# Mutating a nanobody against cyanophage Pam3 gp18

The target is the cyanophage baseplate Pam3 plug gp18 domain-containing protein.

Target sequence: MANNIIIPISSYPDQTFSIELDGIPLQMRVYWSTFNDKMRQLVEEENGPEIYGAWHMDIVGSDIELYGLGIVQGCDIIEPYSIPELGGFFVGNIEGKASEITYDSLGSEHVLMYILKENLQDFYTAIGYRNATI

Starting nanobody, numbered sequentially rather than by an antibody scheme: EVQLVESGGGLVQPGGSLTLSCAASGFAIFLLFMAWYRQAPGKKRELVAGIAVNGRTNYMDSVKGRFTISRDNAKNSVYLQMNSLRAEDTAVYYCAARFGGGRDVEYWGQGTLVTVSS

Computed backbone of the complex, before any changes:
Amino acid sequence: MANNIIIPISSYPDQTFSIELDGIPLQMRVYWSTFNDKMRQLVEEENGPEIYGAWHMDIVGSDIELYGLGIVQGCDIIEPYSIPELGGFFVGNIEGKASEITYDSLGSEHVLMYILKENLQDFYTAIGYRNATI
Amino acid sequence: EVQLVESGGGLVQPGGSLTLSCAASGFAIFLLFMAWYRQAPGKKRELVAGIAVNGRTNYMDSVKGRFTISRDNAKNSVYLQMNSLRAEDTAVYYCAARFGGGRDVEYWGQGTLVTVSS
């Protein structure tokens, strides 16, 4: 059984790199982007203004163009796009802890994972992700 | 189906050694936090050792330097090497798998008994 992949994210807030996933050559961009003030209202009481952004990614190949995908926990980031050639993307905390993704945590405390197409259903089951139809 | 099966427990003398094994089936452990917990009679279950997705390990203070956690992704297994065993290490040892990426999912094995006695 082939190994799933930890996406090699550096410490830079905007990075682009080539990667091959399930035999498909892709260019990925991973970047921190600020969002509007709606999220600010939810977090102002606890964390201050530095939390007003989120990590995003783009995925580009010959038949695949996805831009501005939020790198969020709790779901397969690309599942809504129904891409039969690819597996899935999840964010994991390296110690299994419940913690939020921050500007400094992606590539360290949090990792972006690619689950190979052949492994996707088993991974969904292992983490209790209820949308298991692929 | 997801299963964790512990083995390797038994009776051992103080100062002795024991290797616990945890075999996982139904999923690959490569992207999960894997850990050993233990529970002595009348006590709360406690984390003994953990091995992170990136391979970093942690240990409770009382076992540091004596116990070593490792994983073998090719065998889909996790191990706990226990050296210099003491009476207070007597407990049922549990293997656990955890994913914490916004979905707090835990799986537990059924446990293996370790008894350290003269």
């Amino acid at each position: 059984m082939a190994n799933n992949i930890i996406i090699p994210i550096s410490s830079y807030p905007d990075q682009t790199f080539s990667i091959e996933l399930d035999g498909i050559p892709l260019q990925m961009r991973v970047y921190w982007s600020t969002f509007n003030d709606k999220m600010r209202q939810l977090v102002e009481e606890e964390n201050g203004p530095e939390i007003y952004g989120a990590w995003h990614m783009d995925i580009v190949g010959s038949d695949i163009e996805l831009y501005g995908l939020g790198i969020v926990q709790g779901c397969d980031i690309i599942e809504p796009y129904s891409i039969p050639e690819l597996g899935g993307f999840f964010v994991g905390n390296i110690e299994g802890k419940a913690s939020e993704i921050t500007y400094d945590s992606l590539g360290s405390e949090h990792v972006l994972m690619y689950i190979l197409k052949e492994n996707l259903q088993d991974f969904y089951t292992a983490i209790g992700y209820r949308n298991a139809t692929i | 189906e997801v299963q964790l099966v512990e083995s390797g427990g038994g009776l051992v003398q103080p100062g002795g050694s024991l290797t616990l094994s945890c075999a996982a089936s139904g999923f690959a452990i490569f992207l999960l936090f894997m850990a050993w917990y233990r529970q002595a009679p009348g006590k709360k279950r406690e984390l003994v050792a953990g091995i992170a997705v990136n391979g970093r390990t942690n240990y409770m203070d009382s076992v540091k330097g004596r116990f070593t956690i490792s994983r073998d992704n090719a065998k889909n297994s996790v191990y706990l090497q226990m050296n210099s065993l003491r009476a207070e290490d007597t407990a049922v040892y549990y293997c656990a798998a955890r994913f914490g990426g916004g979905r707090d999912v835990e799986y537990w094995g059924q446990g293996t008994l370790v008894t350290v006695s003269s």

All structures and effects on binding described here come from computational prediction, and none is measured.

## 1. G26K and A52V

The predicted annotation for G26K with A52V is affinity-neutral, so the starting nanobody remains the reference, the best design so far. In CDR1, K26 turns a glancing contact with target D122 into a salt bridge. In CDR2, V52 keeps alanine's contact with target I94 and also reaches E95. However, binder V53 loses its backbone hydrogen bond to target I94, and binder L31 leaves target N4 and M113, so gains and losses may cancel.

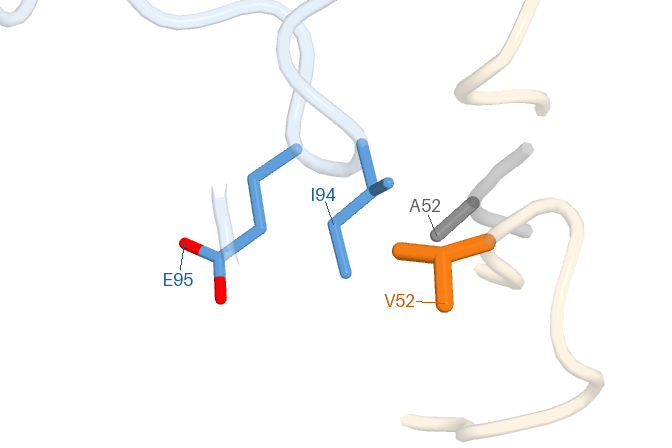
A52V beside target I94 and E95, with the old side chain in gray, the new one in orange and target residues in blue. Only one of the repeated predictions is pictured each time, with dashes for its possible hydrogen bonds; the text follows the consensus of the predictions, so the two can differ.

## 2. G26H and G100L

The G26H/G100L variant underperforms the reference in predicted binding and is set aside. G26 grazes target D122, while CDR3's G100 lies lightly against target Q73, N93 and G96 to A98. The variant has no reliable placement, so its contacts are unknown. Leucine may be too bulky where glycine lets the loop approach closely.

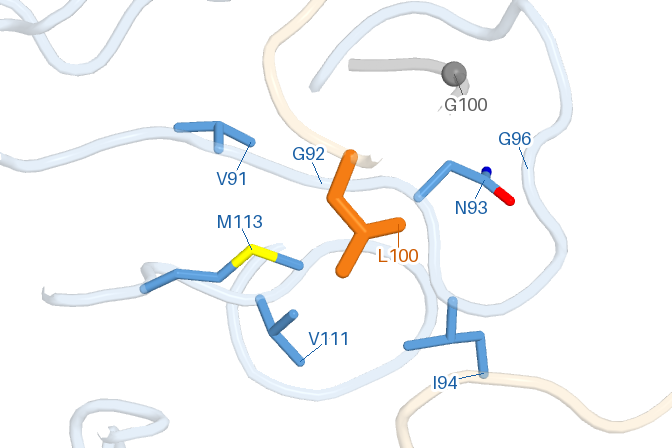
G100L overlaid on the reference pose, near target G92, N93, I94 and G96.

## 3. L31W and F33H

With L31W and F33H in place, predicted binding falls sharply, and neither is kept. In the reference CDR1, L31 nestles against target N4, I6 and M113, and F33 rests on target E95. The new binding mode is uncertain. Tryptophan could overfill the leucine's site, while histidine offers a smaller, more polar ring than phenylalanine.

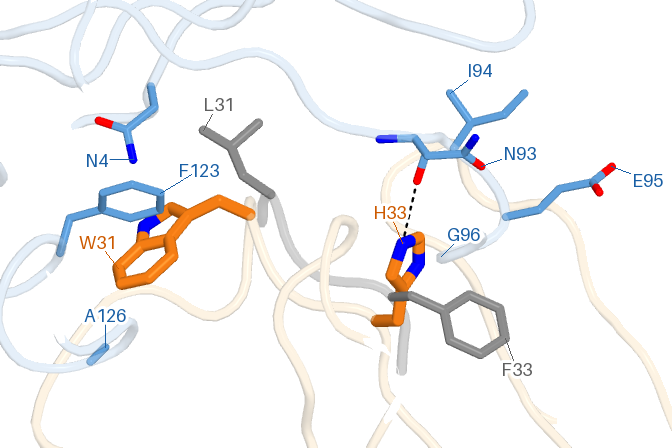
L31W and F33H with target N4, I94, E95 and F123.

## 4. R98L and Y107L

R98L with Y107L is annotated as strongly affinity-reducing in the prediction, and the reference stands. In CDR3, R98 lies against target G96, and Y107 hydrogen-bonds to the target backbone at T125 and A126. Leucine side chains cannot form hydrogen bonds, a plausible cost, although the variant yields no dependable structure to confirm it.

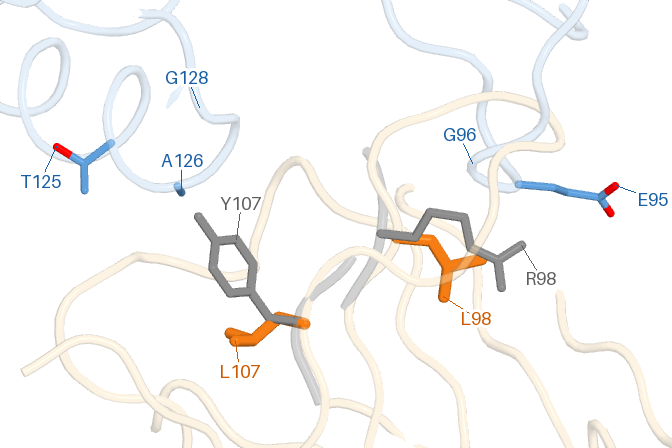
R98L and Y107L overlaid on the reference pose, near target E95, G96, T125 and A126.

## 5. G102S and R103N

The G102S/R103N variant's modelled binding trails the reference, so both mutations are dropped. G102 skims target Q73 and G74, while R103 hydrogen-bonds to the backbone of target G74 and G128 and leans on Y129. The new contacts are unresolved. Asparagine has less reach than arginine, but serine could also restrict a CDR3 turn that needs glycine's flexibility.

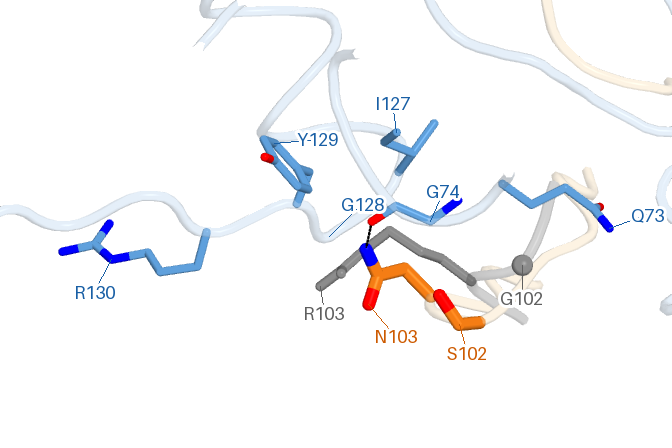
G102S and R103N with target Q73, G74, G128 and Y129.

## 6. L32I and R98Q

With L32I and R98Q in place, computed binding drops steeply, leaving the reference unchanged. CDR1's L32 only brushes target I127, and R98 contacts target G96. Isoleucine branches nearer the backbone, and glutamine removes length and positive charge. Without a trustworthy pose the cause is open, though this is another large loss involving R98.

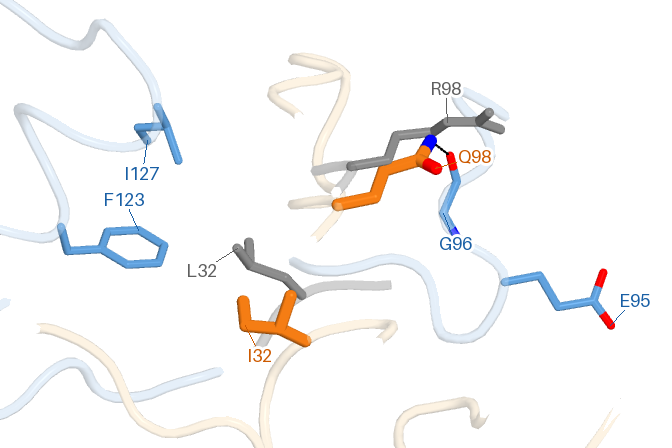
L32I and R98Q with target E95, G96, F123 and I127.

## 7. N54S and G102A

The predicted annotation for N54S with G102A is strongly affinity-reducing, and the pair is discarded. CDR2's N54 sits against target I94, and G102 passes target Q73 and G74. Neither replacement can be placed with confidence. Such modest contacts do not explain so large a loss, though altered loop shape might.

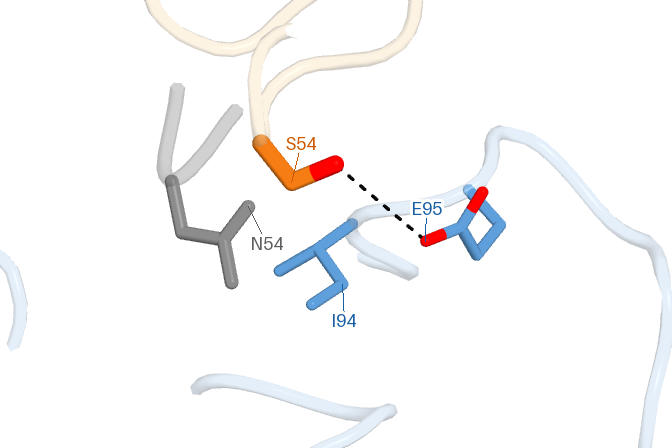
N54S beside target I94 and E95.

## 8. F33Y and R103G

The F33Y/R103G variant parallels the reference in predicted binding and is not adopted. Y33 rests on target E95 as phenylalanine does. G103 gives up arginine's hydrogen bonds and merely grazes target I127, and binder F99 loses contact with target G92. Unless tyrosine compensates, R103 appears dispensable, which shifts suspicion in variant 5 toward G102S.

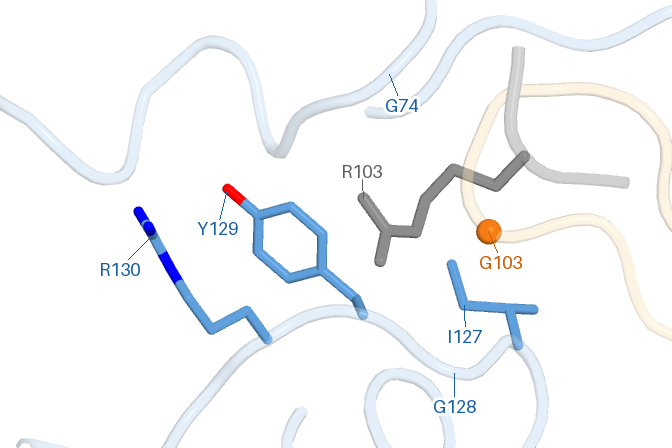
R103G with target G74, I127, G128 and Y129.

## 9. L31V and R98G

With L31V and R98G in place, expected binding falls a long way, and the reference holds. Valine shortens the side chain facing target N4, I6 and M113, while glycine removes the one lying against target G96 and may loosen CDR3. No convincing complex emerges, and this variant alone cannot separate the two effects.

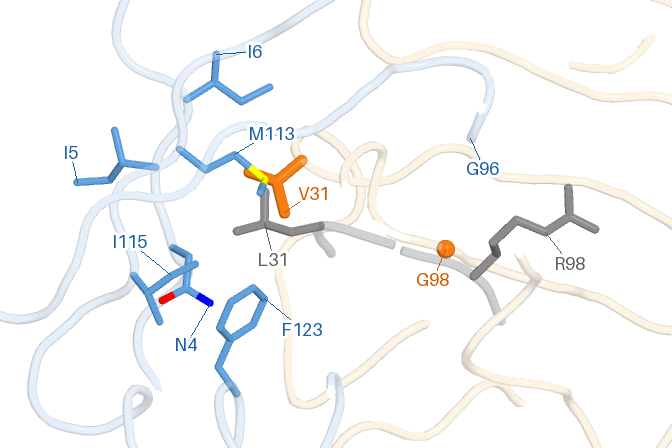
L31V and R98G with target N4, I6, G96 and M113.

## 10. L31V and N58K

L31V with N58K is predicted to be affinity-enhancing, and this variant becomes the reference. V31 keeps leucine's contact with target M113 but trades N4 and I6 for I115 and F123, a more uniformly hydrophobic setting. In CDR2, where N58 hardly reaches target E95, K58 forms a salt bridge with it, despite the nearby positive charge of target K97. Binder A28 also gains contact with target M1.

Either mutation could supply the improvement. Since L31V is accommodated here, R98G is the likelier liability in variant 9.

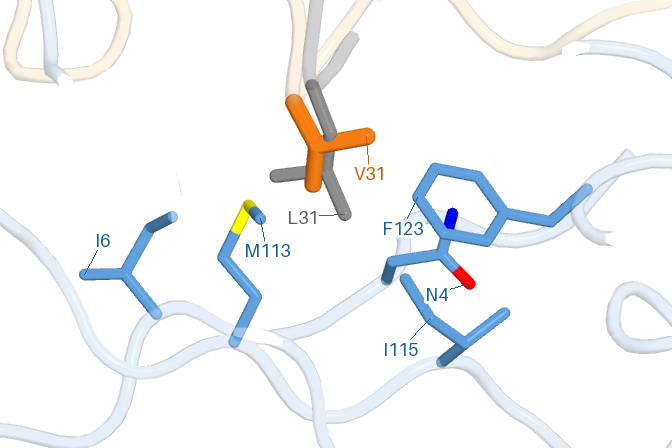
L31V among target N4, I6, M113, I115 and F123.

## 11. F27M and F33K

The F27M/F33K variant greatly underperforms the new reference in modelled binding and is dropped. Both mutations remove CDR1 rings, F27 from target A126 and F33 from target E95. Lysine beside glutamate might suggest a salt bridge, but no reliable pose supports one. A broad ring at position 33 may matter more than complementary charge.

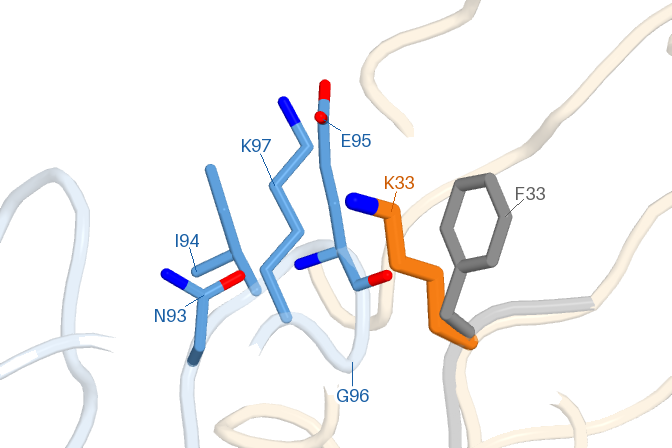
F33K overlaid on the reference pose, near target I94, E95 and K97.

## 12. G26L and F30Y

With G26L and F30Y in place, predicted binding falls, so neither carries forward. L26 finds no lasting partner where glycine grazes target D122. F30 lies along target N4, I5 and I6, whereas Y30 meets target I5, I115, N119 and F123 and hydrogen-bonds to N119 and the L116 backbone. The nanobody shifts, and its V31 loses target M113 and I115. New hydrogen bonds apparently need not repay displaced hydrophobic packing.

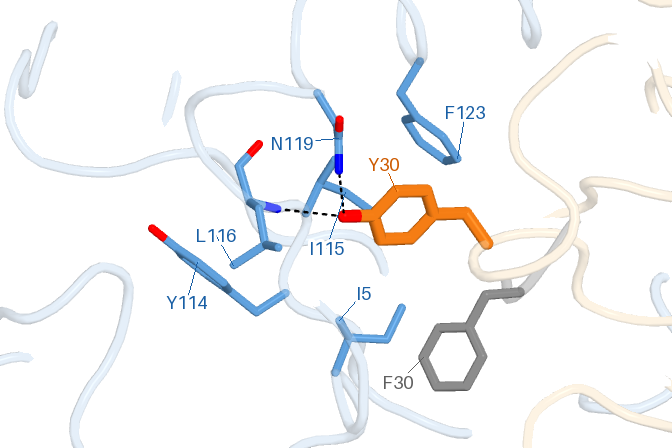
F30Y with the reference binder overlaid on the variant's pose, near target I5, I115, L116, N119 and F123.

## 13. V31M and F33G

The computed annotation for V31M with F33G is strongly affinity-reducing, and the reference is retained. V31 fits against target M113, I115 and F123, where a longer methionine may crowd. Glycine strips away the ring covering target E95. Both explanations are tentative because the variant's placement is uncertain.

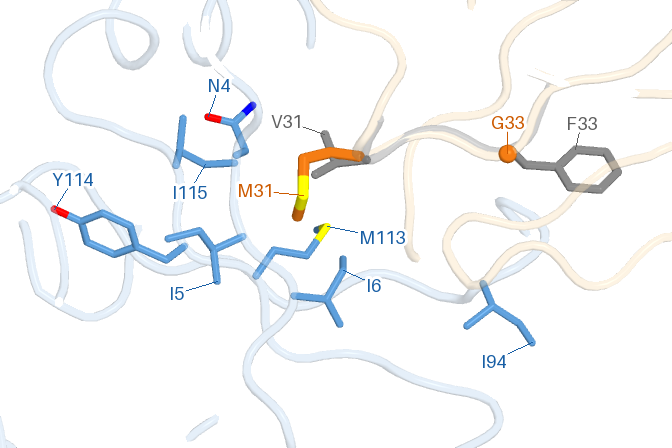
V31M and F33G overlaid on the reference pose, near target I6, I94, M113 and I115.

## 14. R98T and Y107S

The R98T/Y107S variant's predicted binding lags far behind the reference, and the pair is discarded. In the current reference, R98 hydrogen-bonds to the backbone of target E95 and touches G96, while Y107 both bonds to and rests on target A126. Threonine and serine are polar but probably too short to do the same, though their contacts cannot be established.

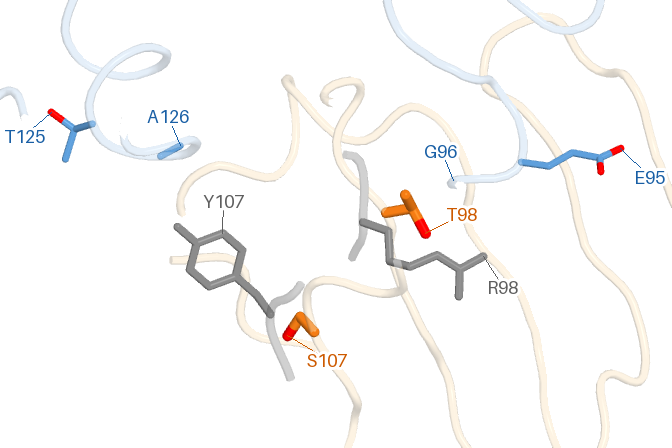
R98T and Y107S with target E95, G96, T125 and A126.

## 15. A28F and F30S

With A28F and F30S in place, modelled binding stays level, and the reference is unchanged. Binder position 28 switches from target M1 to N119. S30 touches target N3 in place of phenylalanine's N4 to I6, and binder F27 loses target A126. A ring at position 30 seems optional, although F28 may offset its removal.

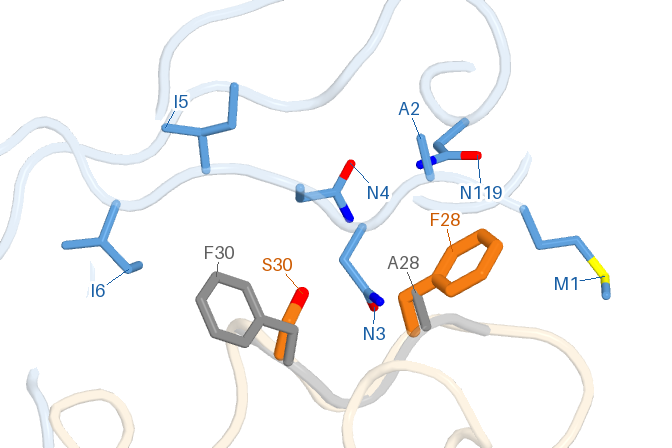
A28F and F30S with target M1, N3, N4, I6 and N119.

## 16. V53K and Y107V

V53K with Y107V is predicted to be strongly affinity-reducing and is not kept. V53 sits against target I6 and I94 and shares a backbone hydrogen bond with the latter. Lysine would bring a charge to these hydrophobic neighbours, and V107 could not reproduce tyrosine's hydrogen bond to target A126. With no dependable pose, either could be responsible.

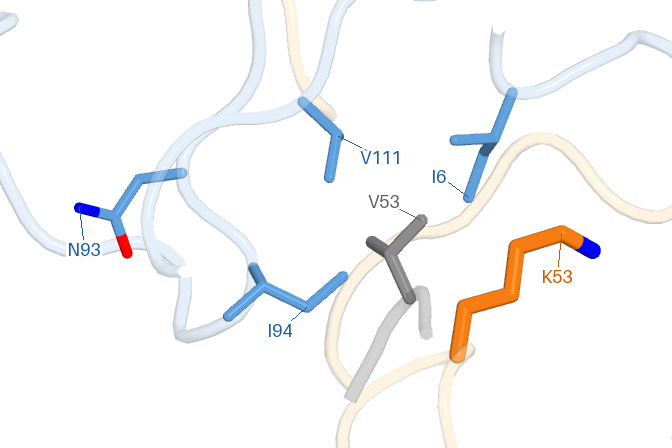
V53K with target I6, N93, I94 and V111.

## 17. F30D and D104I

The F30D/D104I variant far outperforms the reference in predicted binding and replaces it. D30 exchanges phenylalanine's spread over target N4 to I6 for close contact with N4, hydrogen-bonding to both its side chain and backbone. In CDR3, I104 settles against target A98, which aspartate scarcely touches. Each suits its partner, with an acceptor facing amide groups and a hydrocarbon facing a methyl group, but their contributions are not separated.

Nearby, the backbone of binder G102 gains a hydrogen bond to target Q73, and binder R103 leaves target G74 to bond with the I127 backbone. Binder N54 loses contact with target I94.

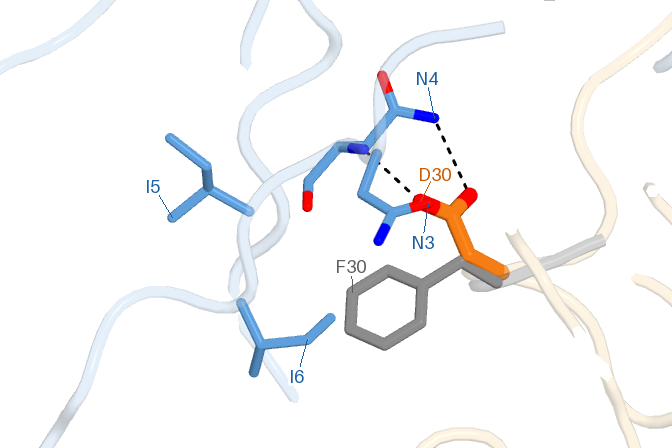
F30D beside target N3, N4, I5 and I6.

## 18. L32F and F99Y

With L32F and F99Y in place, predicted binding rises, and both join the reference. L32 has no consistent partner, whereas F32 reaches the ring of target F123. Y99 retains phenylalanine's packing with target F123 and I127, gives up G92 and M113, and hydrogen-bonds to the target V91 backbone. Binder N54 also regains target I94, and binder R103 bonds to the target G128 backbone. The pair plausibly helps by extending aromatic packing and adding a polar anchor beside it.

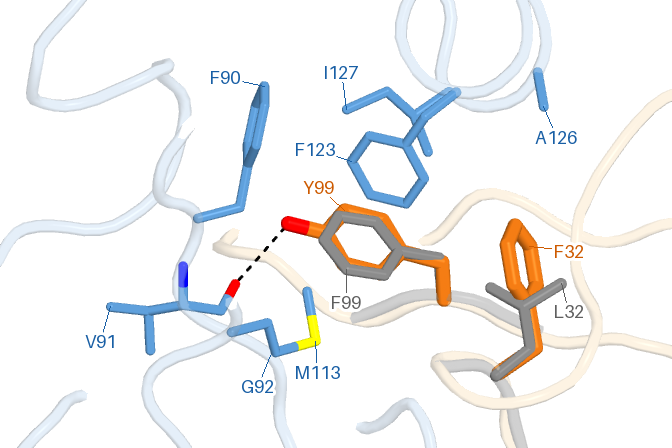
L32F and F99Y with target V91, G92, M113, F123 and I127.

## The resulting design

Variant 18 is the best overall, with predicted binding far above the start and a confidently modelled interface. It carries F30D, L31V, L32F, N58K, F99Y and D104I.

Final sequence: EVQLVESGGGLVQPGGSLTLSCAASGFAIDVFFMAWYRQAPGKKRELVAGIAVNGRTKYMDSVKGRFTISRDNAKNSVYLQMNSLRAEDTAVYYCAARYGGGRIVEYWGQGTLVTVSS

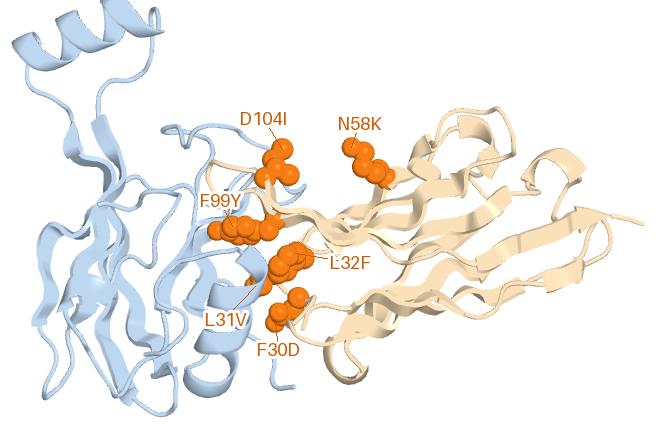
The whole final complex, with the target in pale blue, the binder in pale orange and side chains that differ from the start as orange spheres.

## What this target wants from a binder

The predictions favor hydrophobic coverage of target M113, I115, F123 and I127, supplied by compact valines at binder positions 31 and 105 and aromatic rings at 32 and 99. Tyrosine at 99 can also bond to the target backbone. Around this patch, they favor a short hydrogen-bond acceptor at binder position 30 for target N4, a positive charge at 58 for target E95, and a nonpolar side chain at 104 for target A98.

They also favor retaining binder R98 and Y107, which reach the target backbone, a six-membered ring at 33, and V53 against target I94. The binder glycines at 100 to 102 form backbone hydrogen bonds in the final model, while R103 looks more replaceable.

The changes to avoid, on these predictions, are replacing R98 or Y107, enlarging position 31, introducing lysine at 33 or 53, and adding side chains at 100 or 102. Because every variant pairs two mutations, each preference for a single position remains an inference.